Mutating a minibinder against a DksA/TraR zinc finger protein

A lone tryptophan, carried on a loop beside a helical surface, was the most distinctive residue of the site. It belonged to the target, a zinc finger DksA/TraR C4-type domain-containing protein from Burkholderiales, whose sequence here may represent a single domain. The binder was an 84-residue minibinder. All structures and effects below came from computation, and none was confirmed by experiment.

Target sequence: MRSLLRHRLDDLERRLLDMSQTIDVLLRESAGDSASGWTARDSVPRSRTVETALSEVRTALARFEDGSYGLCGTCGAPIEPERLASRPQVLRCRFCEQQG

Starting binder: QIRIPILDEDATEEEREKAIKQIKKAIEKIIKKAKKKGPAKLAVAMKFVDFLAELLIAIMNGSYTPEADLELKNNNQTFEATIQ

On the binder's first helix, Glu17 and Lys24 formed salt bridges with target Arg15 and Asp18, while Ile27 and Ile31 covered a hydrophobic strip made of target Met19, Ile23 and Leu26. On its second helix, Asp50 hydrogen-bonded to target Ser47 and to the backbone of target Arg48 and Thr49. Each design was made from and compared with the template, meaning the best binder so far, which was initially the starting sequence.

Applied to the starting binder, K35L+S63V+A68P was predicted to be neutral for binding. Binder Lys35, on the first helix, had touched target Leu26 and hydrogen-bonded to its backbone. Leucine gave up that bond and lay against target Ser30 and Trp38 instead. In a binder loop, Val63 met target Ser86 more fully than serine had, while position 68, on the third helix, stayed out of contact. The added packing may have offset the lost bond. The template was kept.

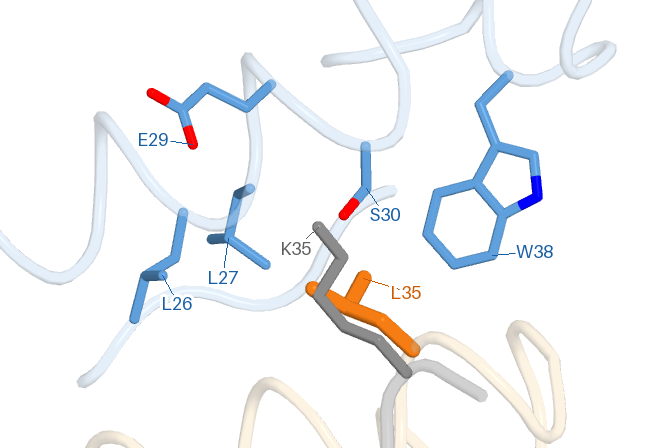
K35L near target Leu26, Ser30 and Trp38, with the old side chain in gray, the new one in orange and target residues in blue. Throughout, dashed lines are the polar contacts of just the one model drawn; a bond that most other predictions lack is treated as absent in the text.

The predicted affinity of K24E+E54D sank below the template's. Binder Lys24 had paired with target Asp18 and rested on Met19, whereas glutamate lost the salt bridge and only grazed the methionine. On the second helix, binder Asp54 still touched target Thr49. Placing a negative charge near Asp18 seemed the likelier cause, though it was not tested alone.

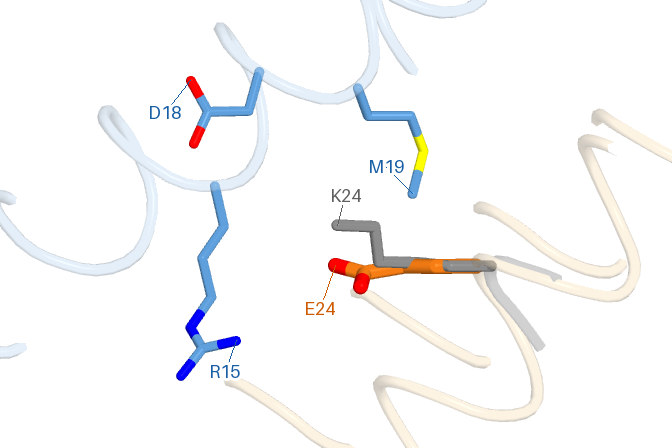
K24E with target Arg15, Asp18 and Met19.

With I31D+D50K+N61D, the modelled hold on the target became far looser. No reliable bound arrangement emerged, so only the old contacts offered clues. Asp31 put a charge where binder isoleucine had covered target Ile23 and Leu26. Lys50 could not accept the backbone hydrogen bonds that aspartate had, and Asp61 altered the binder's hydrogen-bonding partner for target Gln89. Any of these could have contributed.

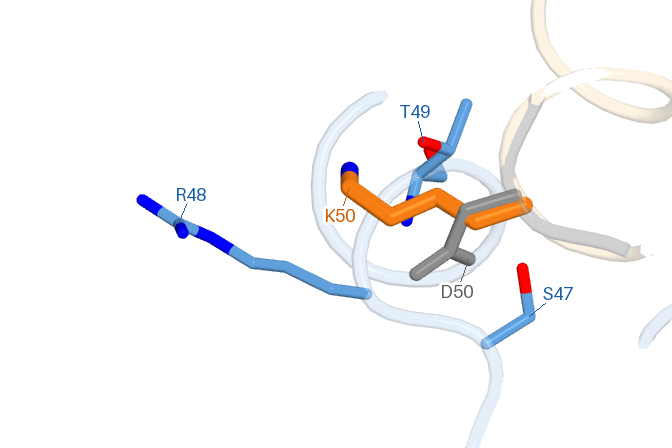
D50K beside target Ser47, Arg48 and Thr49, with the variant overlaid on the template's pose.

I31L+A53S was predicted to be detrimental to binding. Binder Leu31 still touched target Ile23 and Leu26, Ser53 on the second helix still touched target Thr49, and binder Lys35 gained contact with target Ser30. The contacts did not explain the decline. Leucine's different branching or serine's weaker preference for a helix may have mattered.

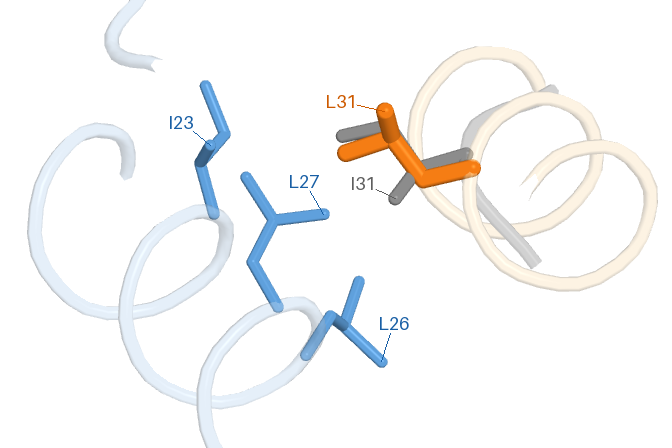
I31L with target Ile23, Leu26 and Leu27.

The affinity of E28S+I31F probably fell below the template's in the prediction. Binder Glu28 had lain across target Thr22 and Leu26, but the short serine only brushed Leu26. Phe31 kept the isoleucine's partners and added target Leu27. Around them, binder Lys24 left target Met19, Lys32 left Leu26, and Lys35 traded its backbone hydrogen bond for a salt bridge with target Asp33. Binder Ile20 also reached target Arg15. The larger ring and smaller neighbor may have shifted how the first helix sat.

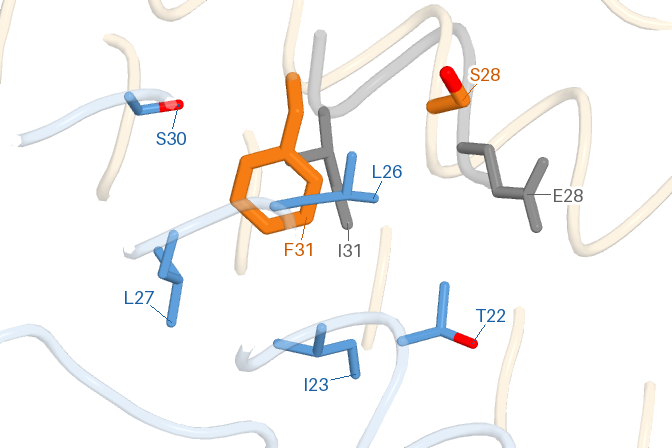
I31F and E28S with target Thr22, Ile23, Leu26, Leu27 and Ser30.

For I31K+V49G+D50Q, the computed grip was far weaker, and the binder could not be placed with confidence. Lys31 brought a charge to the target's hydrophobic strip. Binder Val49 had only grazed target Ile23 and Ser47, but glycine there could have destabilized the second helix. Gln50 was longer than aspartate and lacked its charge, plausibly a poorer match for the target backbone at Arg48 and Thr49.

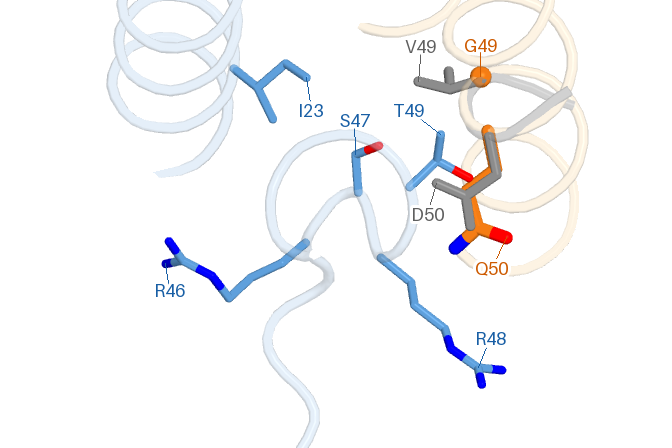
D50Q and V49G near target Ile23, Ser47, Arg48 and Thr49, with the variant overlaid on the template's pose.

K35Q+E54N was expected to harm binding. Binder Gln35 preserved the hydrogen bond to the backbone of target Leu26, with its packing moving to Leu27, and Asn54 stayed against target Thr49. Both mutations removed a charge, but the similar contacts left the cause unclear.

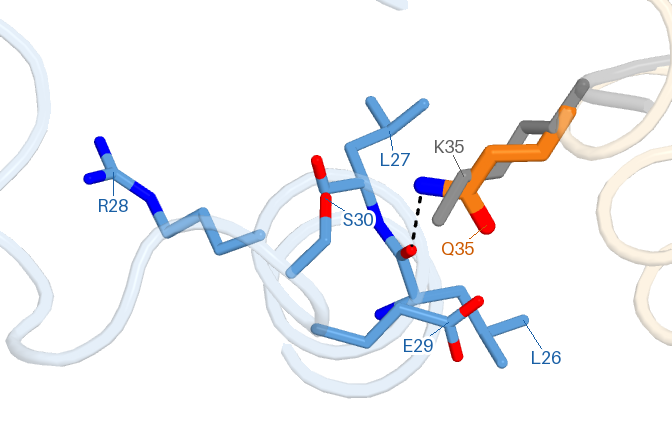
K35Q with target Leu26, Leu27, Glu29 and Ser30.

The predicted affinity of I27V+L42I+E54D rose above the template's. On the binder's second helix, Leu42 had touched target Leu27 and Pro45, whereas Ile42 lay against Trp38, whose broad ring suits a hydrophobic partner. The smaller binder Val27 kept target Met19 but lost Ile23, and Asp54 had little contact with Thr49.

Elsewhere, binder Ile20 reached target Arg15, Met60 reached Asp11, and Lys24 moved from Met19 to Thr22. Binder Asp50 lost some contact with the target but kept its side-chain hydrogen bonds. The tryptophan contact was a plausible source of the gain, although no mutation was isolated. This design became the template, with all three mutations carried forward.

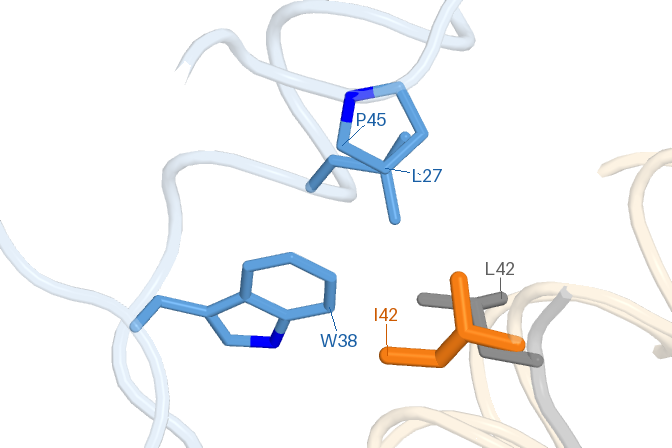
L42I with target Leu27, Trp38 and Pro45.

D54P+N61V left the modelled hold much looser than the new template's. Binder Asn61, which by then rested on target Ser86, became a valine that touched target Leu12 and hydrogen-bonded through its backbone to Arg8. Pro54 met target Thr49. The first helix gained contacts, including a salt bridge from binder Lys35 to target Glu29, but binder Asp50 lost its packing on Thr49 and Met60 left target Asp11. Proline lacks the backbone NH that a helix needs, so it may have distorted the second helix.

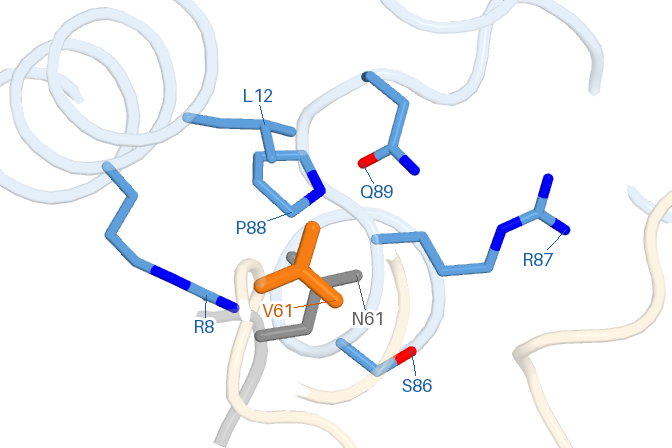
N61V with target Arg8, Leu12, Ser86 and Gln89.

D50K+M60E was predicted to be severely detrimental, and it yielded no dependable complex. Lysine again replaced the binder aspartate that bonded to the target's Ser47 to Thr49 segment. Binder Met60 had packed among target Asp11, Leu12 and Arg15. Glutamate might have paired with the arginine, but it also brought a negative charge near an aspartate and a leucine.

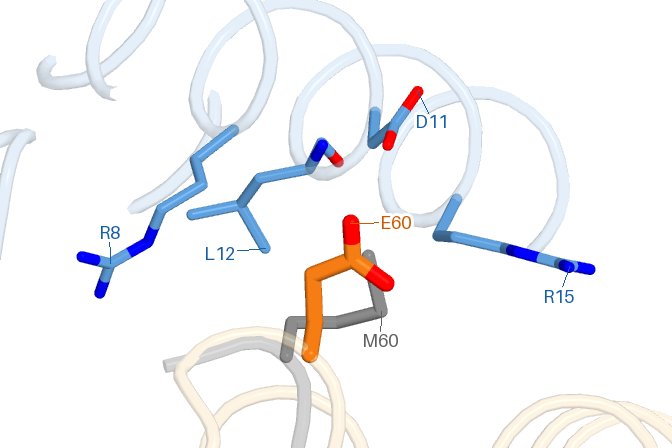
M60E near target Arg8, Asp11, Leu12 and Arg15, with the variant overlaid on the template's pose.

The computed affinity of E17Q+E28R probably stayed level with the template's. Binder Gln17 replaced the salt bridge to target Arg15 with a hydrogen bond. Binder Arg28 lay across target Thr22 and Leu26 as glutamate had, despite the reversed charge, suggesting that side-chain length mattered more than charge there. Neither mutation was retained.

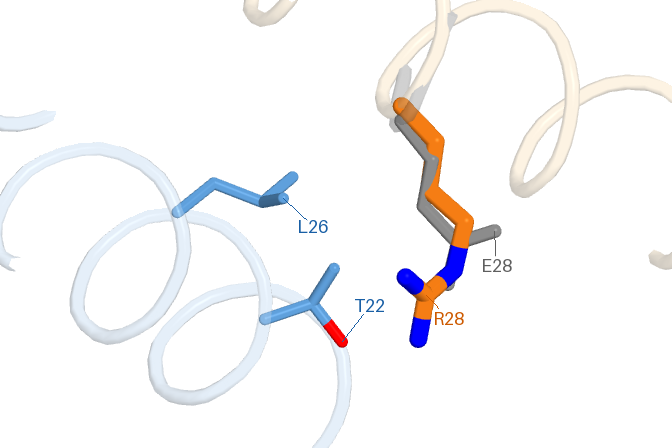
E28R with target Thr22 and Leu26.

With V27I+D50Y+N61E, the predicted hold was far looser, and the binding geometry was unresolved. Binder Ile27 merely restored the starting residue beside target Met19. Tyr50 put a bulky ring where a small carboxylate had met the target backbone, and Glu61 added length and charge near target Ser86. Losing Asp50 was a common thread with earlier large declines.

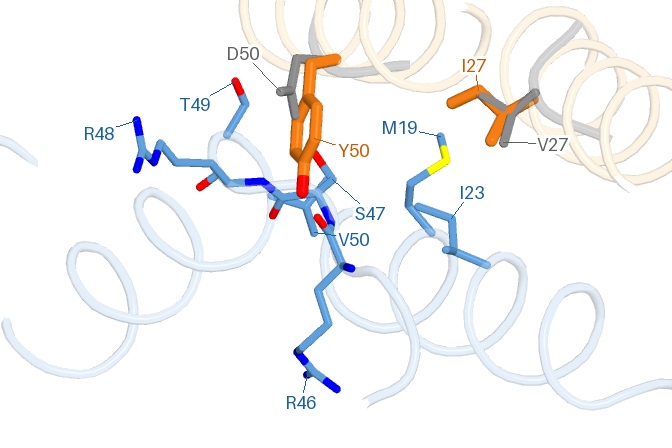
D50Y and V27I near target Met19, Ile23, Ser47 and Thr49, with the variant overlaid on the template's pose.

P39M+A53H was predicted to damage binding heavily, again without a trustworthy placement. Binder Pro39, early in the second helix, had only skimmed target Trp38. Binder Ala53 had sat against target Thr49, where histidine may have been too large, though losing the proline could also have changed the binder's shape.

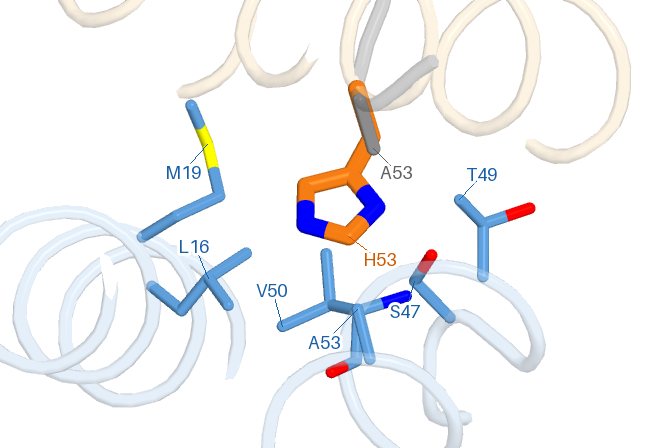
A53H near target Leu16, Met19, Thr49 and Val50, with the variant overlaid on the template's pose.

The modelled affinity of I31V+I42L+I57V dropped below the template's. Binder Val31 kept target Leu26 and Leu27 but lost Ile23. Leu42 left target Trp38 and returned to Leu27 and Pro45. On the second helix, binder Ile57 had packed against target Leu16 and Ala53, which valine scarcely reached. Binder Val27 and Leu56 picked up target Ile23 and Met19, respectively, but apparently did not make up for the shorter side chains and the lost tryptophan contact.

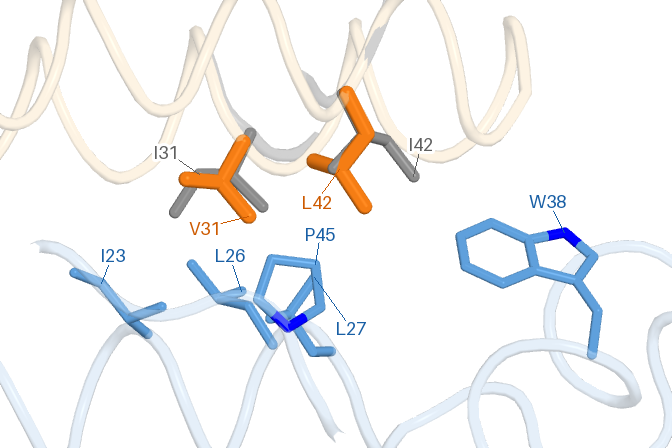
I31V and I42L with target Ile23, Leu26, Leu27, Trp38 and Pro45.

V27I+D50T+D54Y greatly loosened the computed hold, leaving no credible bound structure. Binder Ile27 was again the starting residue, and Tyr54 added bulk at a position that had hardly touched target Thr49. Thr50 was small and polar, but its hydroxyl was probably a poor substitute for a carboxylate facing the backbone NH groups of target Arg48 and Thr49.

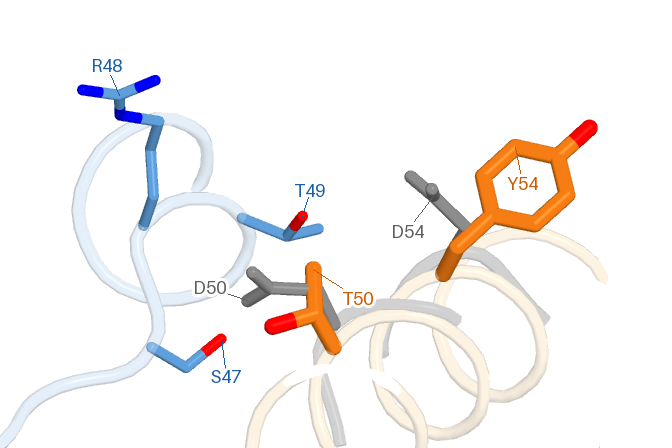
D50T and D54Y beside target Ser47, Arg48 and Thr49, with the variant overlaid on the template's pose.

E13P+N76Q was predicted to be beneficial for binding. Neither binder position, 13 on the first helix or 76 on the third, made lasting contact with the target before or after mutation. Even so, binder Val27 gained target Ile23 and Lys35 gained target Ser30. The effect was presumably indirect, perhaps because proline near the start of the first helix steadied it. Both mutations were carried forward.

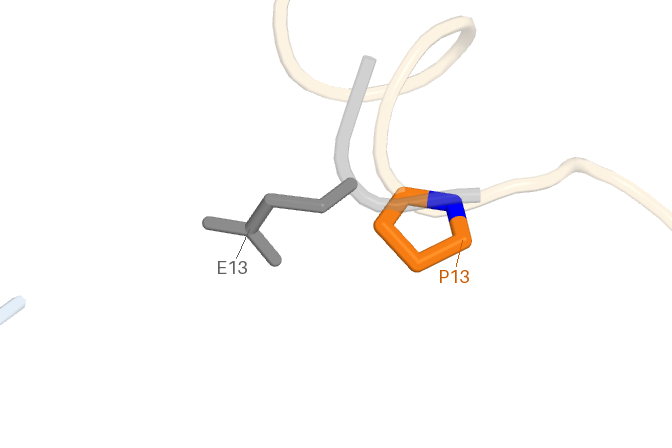
E13P, with no target residue near enough to be drawn.

That design was the best overall. It carried E13P+I27V+L42I+E54D+N76Q, had a confidently modelled interface, and was predicted to bind far better than the starting binder.

Final binder: QIRIPILDEDATPEEREKAIKQIKKAVEKIIKKAKKKGPAKIAVAMKFVDFLADLLIAIMNGSYTPEADLELKNNQQTFEATIQ

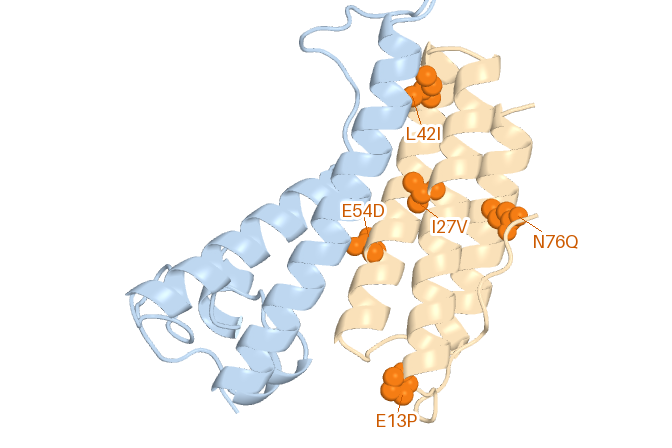
The final complex, with the target in pale blue, the binder in pale orange and the side chains that differ from the start as orange spheres.

For this target, the predictions favored a binder with aspartate at position 50, hydrogen-bonded to target Ser47 and the backbone of Arg48 and Thr49. Every design that replaced it fared far worse, although each also carried other mutations. They favored branched hydrophobic side chains around it: Val27 and Ile31 on the target strip from Met19 to Leu27, Ile42 against target Trp38 and Leu27, and Ile57 against target Leu16 and Ala53. Smaller, larger, differently branched and charged replacements for binder Ile31 all appeared only in poorer designs.

The favored binder also kept a positive Lys24 opposite target Asp18, a small Ala53 against target Thr49, and a flexible Met60 among target Asp11, Leu12 and Arg15. Binder positions 17, 28 and 35 seemed more tolerant, accepting glutamine, arginine and leucine, respectively, in neutral designs. With the caution that mutations always came in groups, the predictions argued against charge on the hydrophobic strip, bulk at binder positions 50 and 53, and proline or glycine in the middle of the second helix.